# Reading a nanobody interface on a Xanthomonadaceae lysozyme inhibitor

The surface this nanobody covers, on a lysozyme inhibitor from Xanthomonadaceae, consists mostly of strands with a few loop residues. Exposed leucines lie there among polar and charged side chains. All structures and binding effects described here come from computation, and none from experiment.

Target sequence: MDRKLYLSSLFLVAMSGACLAGEKNGENWLVGTWVLCEDPDNSPKDSLQFNADGTGLSIRSKGNIELLHRHSGQDVQLLANANGYAIPIQLKASESFDKLMLYSEKTKNTSIYVRDDSPLAKDCSVK

Starting nanobody: QVQLQESGGGLVQAGGSLRLSCAASGNIPSDAIKGWYRQAPGKEREFVAAITYLGSAIYADSVKGRFTISRDNAKNTVYLQMNSLKPEDTAVYYCASDLEKYWGQGTQVTVSS

The predicted pose of the binder on its target:
Amino acid sequence: MDRKLYLSSLFLVAMSGACLAGEKNGENWLVGTWVLCEDPDNSPKDSLQFNADGTGLSIRSKGNIELLHRHSGQDVQLLANANGYAIPIQLKASESFDKLMLYSEKTKNTSIYVRDDSPLAKDCSVK
Amino acid sequence: QVQLQESGGGLVQAGGSLRLSCAASGNIPSDAIKGWYRQAPGKEREFVAAITYLGSAIYADSVKGRFTISRDNAKNTVYLQMNSLKPEDTAVYYCASDLEKYWGQGTQVTVSS
């Protein structure tokens, strides 16, 4: 795991005026679009779109995947409908709720998504 | 202690209908994602349908248009209405709650030709 990149981002977000800029703390902080920002596994690039009604999409060049989602605290649960087969996915939000972390048991690496409108999106290692 | 109890299974002729219910007891979050899965003899368990607490649902391709998942949030209960049943739908049907964390014991559905 490359701890340098997102640990620094976490501390900077806590100290910057950008954290104070908007009223982004509506009832459902997950709703919106999240882009793949760090991907040590070099996976196909995707964006995650979450709707307020509990639906969502994984948006990919090869076709979108339907999602259902739920969150409680920092824990985010997804159920992906991959060609009629359900795939459960667990994500963890950072303590400031500005990152979603996807841990792979297979590779022991963590991928990071950030909101598409976040200052963090400017410094992503994924192009 | 969490317990999930399916009901409504049985023997039905092809083209018929069944309605499955799954009632939960214990500490399952009332807003959990709930689902139905099935397992035919000699096959892996496969996804059938899932539903959010807001009522949004996804379905396996093999059951779209024939099966409908619904839920009663006050009773922490999920239902599966199965119409136009085919012999290929024969399986033990399992409910799951809190995504795939908790599972029921299963109910047999047998569709005769």

Numbering runs sequentially along each chain, without an antibody scheme. Each round makes substitutions in the working design, the best binder so far, and is judged against it.

At the start, the binder's CDR1 sets D31 against the target's R70, and I33 across its L68, H69 and R70. CDR2 covers the target's D53, G54, E66 and L68 and hydrogen-bonds to N81. CDR3 lies over the target's Q77 to L79 and P88, while framework residue F47 meets its Y85 and A86.

## The three binding loops

Round 1 introduces I58L in CDR2 and E100W in CDR3, after which the target is predicted to be bound about as well as before. Leucine keeps the contacts with the target's E66 and L68 and adds N81. Tryptophan stays on the target's P88 and reaches L79, which the binder's L99 lets go, while the binder's Y37 gains a hydrogen bond to the target's A86 backbone. The added contacts bring no net benefit, and neither substitution is kept.

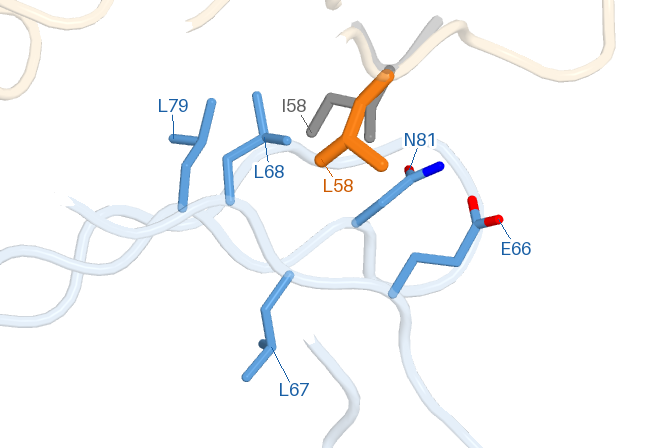
I58L near the target's E66, L68 and N81, with the old side chain gray, the new one orange and target residues blue. Each close-up shows one of several predicted models, with close polar atoms joined by dashes; only those that persist from model to model count as bonds in the text.

The thing to know about S56F, in round 2, is that it greatly weakens the predicted interaction. This CDR2 serine hydrogen-bonds to the backbone of the target's D53. Phenylalanine rests against D53 and T55 but has no hydroxyl, and its ring is probably a poor exchange for that bond. Serine stays.

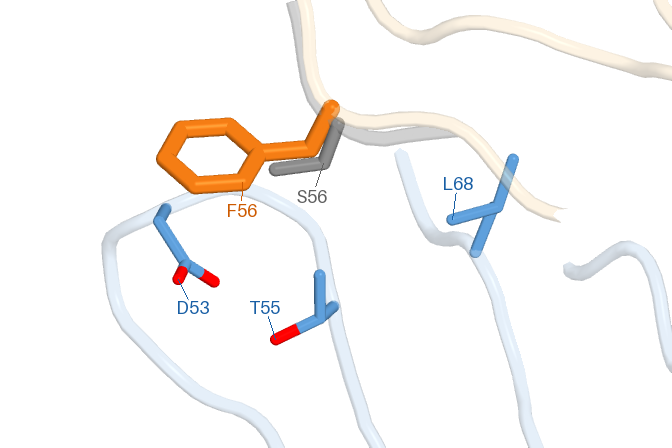
S56F beside the target's D53 and T55.

In round 3 the binder is altered by I33W, and its modelled grip is much loosened. Tryptophan keeps isoleucine's partners and spreads onto the target's Q77, L78 and L79. The binder's D98 gains a salt bridge to R70, but its L99 and E100 lose the target's L79 and P88 respectively. The large ring may be intruding on surface that CDR3 already covers, and isoleucine is retained.

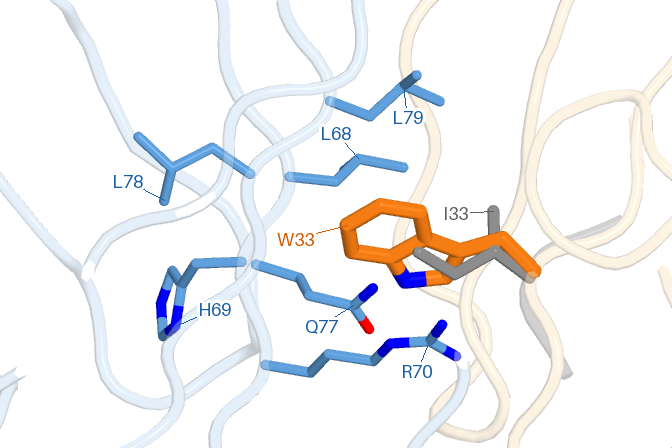
I33W among the target's L68 to R70 and Q77 to L79, with the old binder laid onto the new pose.

Following I51T and I58L in round 4, the target is expected to be bound better. CDR2 position 51 only grazes the target's L68, with either side chain. The binder's L58 adds the target's L67 to E66 and L68. Broader coverage of that strand could explain the gain, but the credit cannot be divided between the substitutions. Both enter the working design.

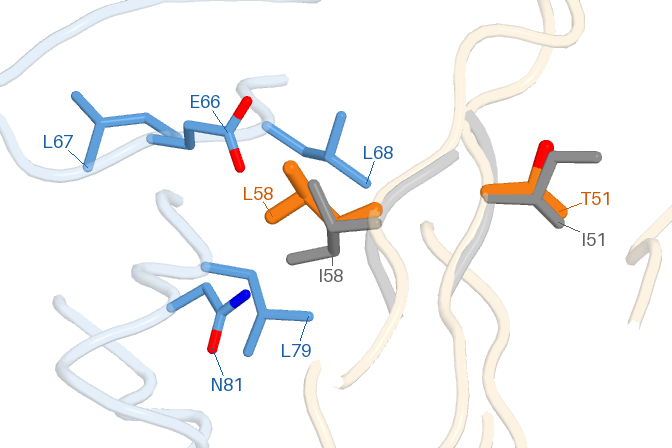
I51T and I58L near the target's E66, L67 and L68.

## CDR1 and CDR2 along the strand from E66 to R70

Round 5 makes D31N, which sharply weakens the computed interaction. Aspartate holds the target's R70 by a backbone hydrogen bond, close packing and a salt bridge. Asparagine keeps the backbone bond and forms another hydrogen bond, but loses the packing and the salt bridge. The two side chains are almost the same size, so the missing charge is the likely cause. D31 stays.

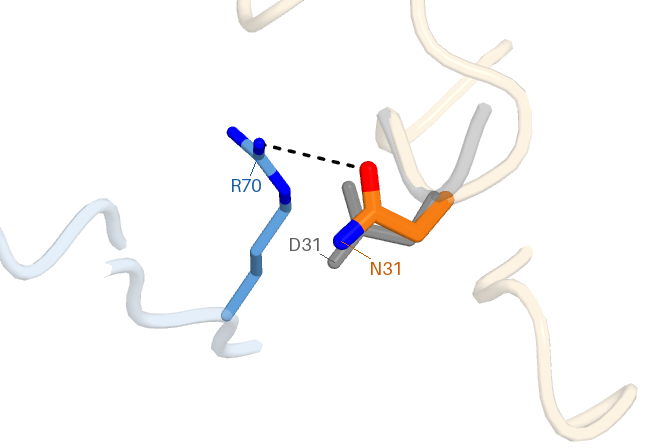
D31N facing the target's R70.

Round 6 alters the binder by P29Y and T52L, and its predicted hold becomes far looser. The CDR1 proline brushes the target's R70, whereas tyrosine finds no steady partner. Leucine, like threonine, meets the target's G54 and L68, but the pose shifts: the binder's I33 leaves H69 and its L54 leaves D53. Either substitution could be responsible, and both are dropped.

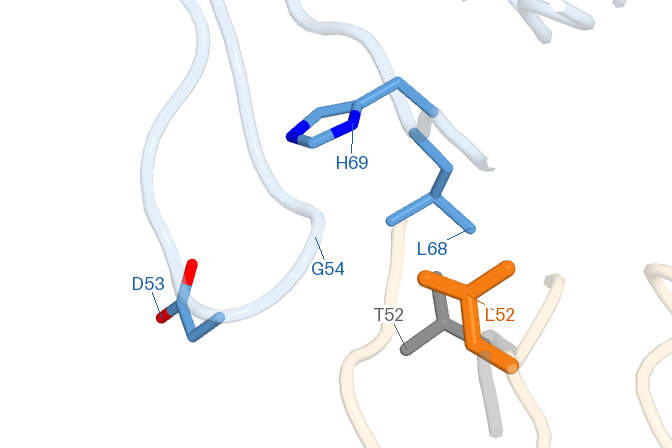
T52L near the target's G54 and L68.

With I33R and S56T in round 7, predicted binding is far worse. No reliable pose emerges, so the new contacts are unknown. Arginine would put a positive charge where isoleucine touches the target's L68 and positively charged R70, while threonine adds a methyl beside the hydroxyl that bonds to D53. Charge repulsion is plausible but unproven, and neither substitution is kept.

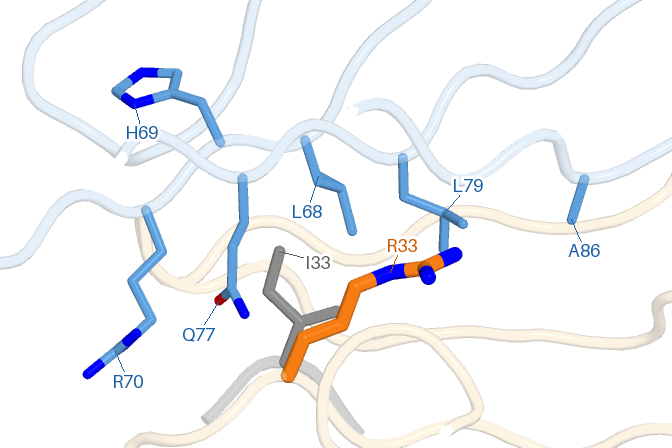
I33R near the target's L68, H69 and R70, with the variant laid onto the earlier design's pose.

L58M, in round 8, strengthens the modelled interaction. Methionine keeps leucine's contacts with the target's E66, L67 and L68 and extends to L79 and N81. Its long, flexible, unbranched side chain seems able to span the two stretches of strand, joining the leucines on each. M58 enters the working design.

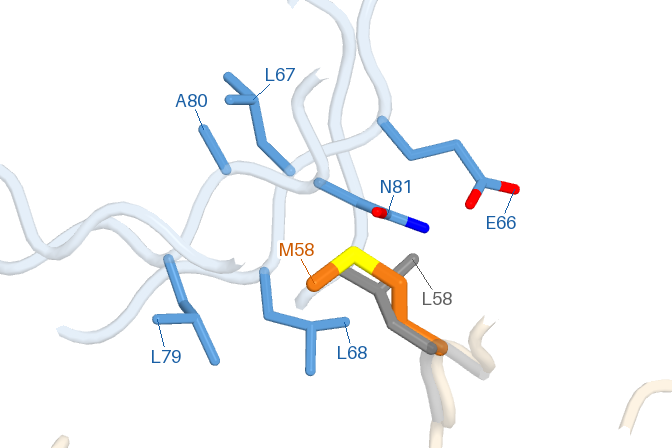
L58M among the target's E66 to L68, L79 and N81.

Round 9 changes the binder by I33L and D98M, and its computed grip slackens greatly. Leucine touches only the target's L68, giving up H69 and R70. In CDR3, methionine trades aspartate's hydrogen bond to the target's Q77 for contact with L79. The binder's E100 gains a salt bridge to R70, but its Y37, F47 and L99 lose the target's A86, N81 and L79 respectively. With losses at both positions, neither can take sole blame, and the pair is discarded.

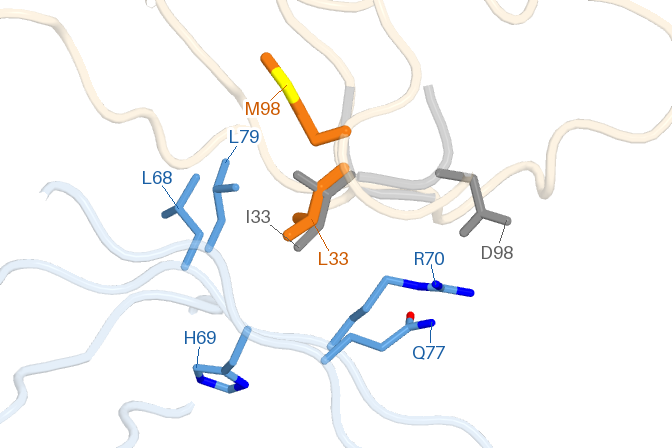
I33L and D98M near the target's L68, R70, Q77 and L79.

After D31Q in round 10, the target is expected to be bound far less well. Glutamine retains only the backbone hydrogen bond to the target's R70. The binder's Y37 and F47 again lose A86 and N81, and its D98 no longer bonds to Q77. Both neutral amides fail to replace aspartate, which supports the inference that charge matters here. D31 remains.

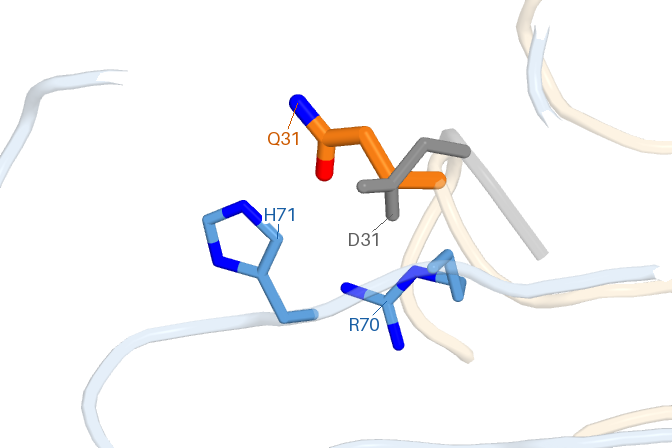
D31Q beside the target's R70 and H71.

## The leucine patch and its borders

Round 11 brings A50Y, which greatly weakens the predicted interaction. This CDR2 alanine lightly touches the target's L68 and L79. Tyrosine presses against L79, but the binder's Y59 and D98 lose their hydrogen bonds to the target's N81 and Q77, and its Y37 leaves A86. The ring probably needs more room than the site offers, and alanine is retained.

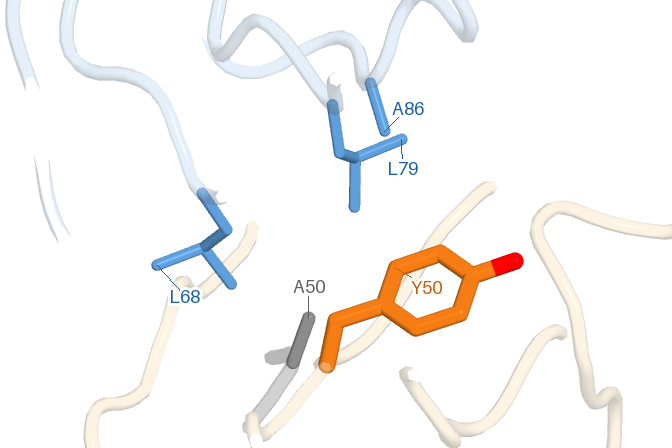
A50Y near the target's L68, L79 and A86.

In round 12 the binder takes I33L and A50V, and its modelled hold is loosened. Valine sits against the target's L68 and L79, while the binder's L33 again reaches only L68. The backbone hydrogen bonds from the binder's D31 to R70 and from its Y59 to N81 disappear. Fuller hydrophobic contact may thus come at the cost of polar contacts nearby, though the substitutions are not separated. Neither is kept.

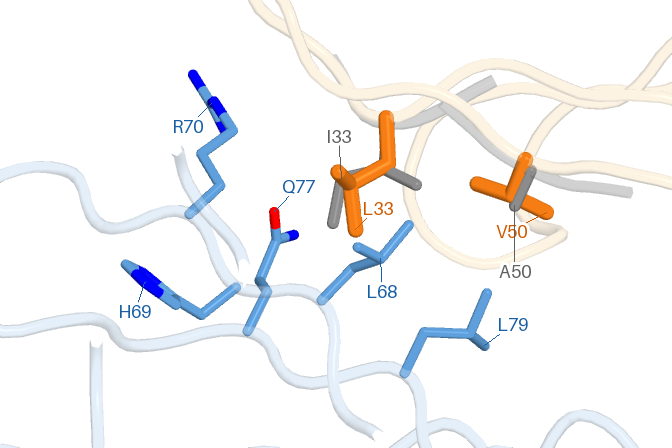
I33L and A50V near the target's L68, R70 and L79.

Following A50H and T51N in round 13, binding is computed to be far worse. Histidine leans on the target's L79, and asparagine, like threonine, only skims L68. The binder's F47 and D98 pick up the target's G84 and L79, but its L99 leaves L79, and the hydrogen bonds to N81 and Q77 break. The resemblance to A50Y suggests crowding, although T51N may contribute. Both are dropped.

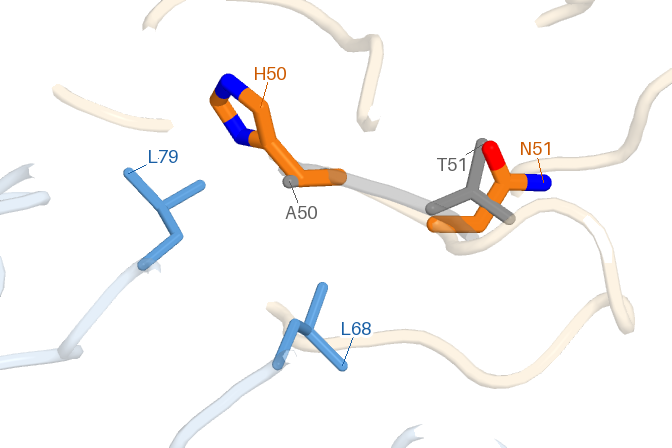
A50H and T51N beside the target's L68 and L79.

Round 14 pairs T52E with L54F, leaving the predicted interaction about the same. Glutamate keeps threonine's contacts with the target's G54 and L68, and phenylalanine takes leucine's place against D53. The binder's F47 loses N81 and its D98 loses the bond to Q77, so that bond appears dispensable in some settings. This part of CDR2 tolerates the pair, but the working design stays as it is.

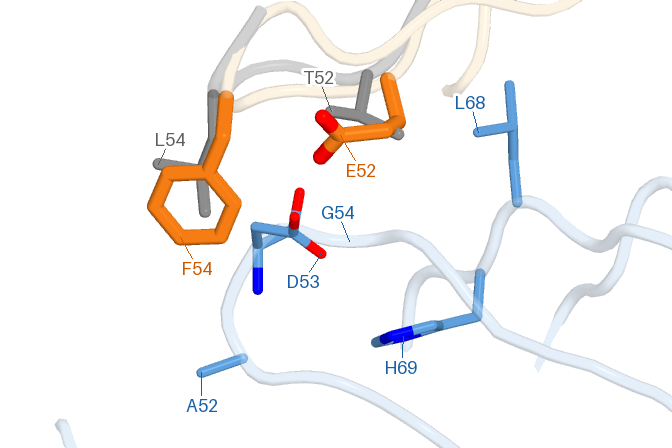
T52E and L54F near the target's D53, G54 and L68.

The binder is altered by I33S in round 15, and its expected grip is much weaker. The model settles on no dependable pose. Small, polar serine presumably cannot cover the target's L68, H69 and R70 as isoleucine does. Taken with the other variants here, this suggests a need for both nonpolar character and a particular shape. I33 stays.

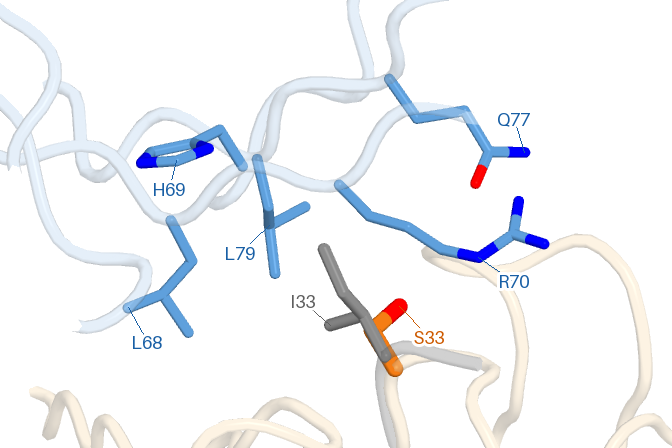
I33S near the target's L68, H69 and R70, with the variant laid onto the earlier design's pose.

With M58I in round 16, the target is predicted to be bound less well. Restoring the original isoleucine keeps contact with the target's E66 and L68 but gives up L67, L79 and N81. This supports the idea that methionine's reach is what helps, and M58 is retained.

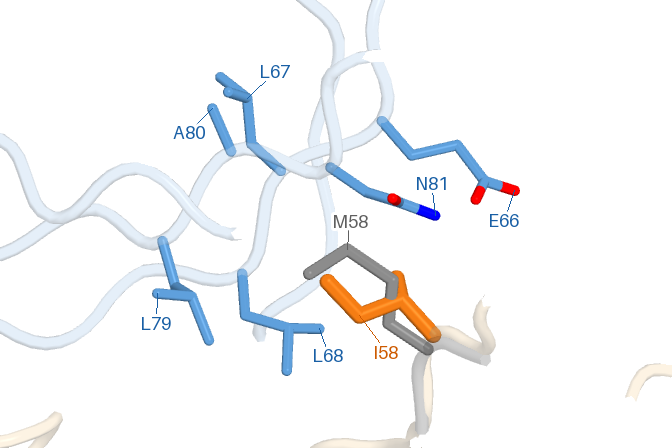
M58I among the target's E66 to L68, L79 and N81.

Round 17 combines A50L and T51Y, which severely weaken the computed interaction. Both put larger side chains where the old ones only graze the target's L68 and, for alanine, L79. Crowding is plausible, but without a trustworthy pose there are no contacts to confirm it. Neither substitution is kept.

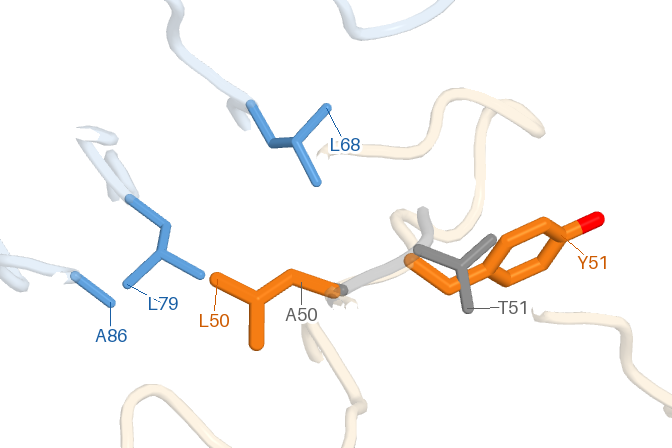
A50L and T51Y near the target's L68 and L79, with the variant laid onto the earlier design's pose.

## The whole interface

The best design is the one from round 8, carrying I51T and I58M relative to the start. It is predicted to bind better than the starting nanobody, with a confidently modelled interface.

Final nanobody: QVQLQESGGGLVQAGGSLRLSCAASGNIPSDAIKGWYRQAPGKEREFVAATTYLGSAMYADSVKGRFTISRDNAKNTVYLQMNSLKPEDTAVYYCASDLEKYWGQGTQVTVSS

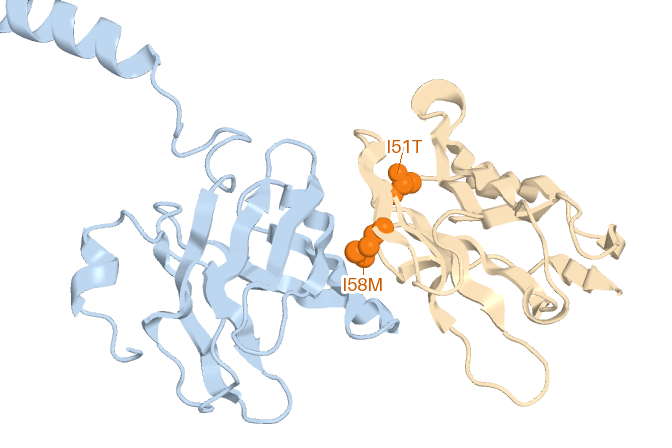
The final complex, with the target pale blue, the binder pale orange and the side chains changed by I51T and I58M as orange spheres.

The predictions favor a binder that covers the target's L68 and L79 while preserving the polar contacts around them. At binder position 58 they prefer long, flexible methionine to leucine or isoleucine. At 33 they favor isoleucine, since every design with a larger, smaller, charged or differently branched residue fares worse. Position 50 appears best left as small alanine, and threonine at 51 is supported only in combination.

Around this center, the predictions favor negatively charged D31 against the target's R70, and small, hydrogen-bonding S56 at its D53 backbone. The best design also keeps the binder's Y59 bonded to N81, D98 bonded to Q77, and L99 over Q77 to L79 and P88. The modelled results argue against neutral amides at 31 and bulky rings at 33, 50 or 56, where added contact comes with the loss of interactions already in place.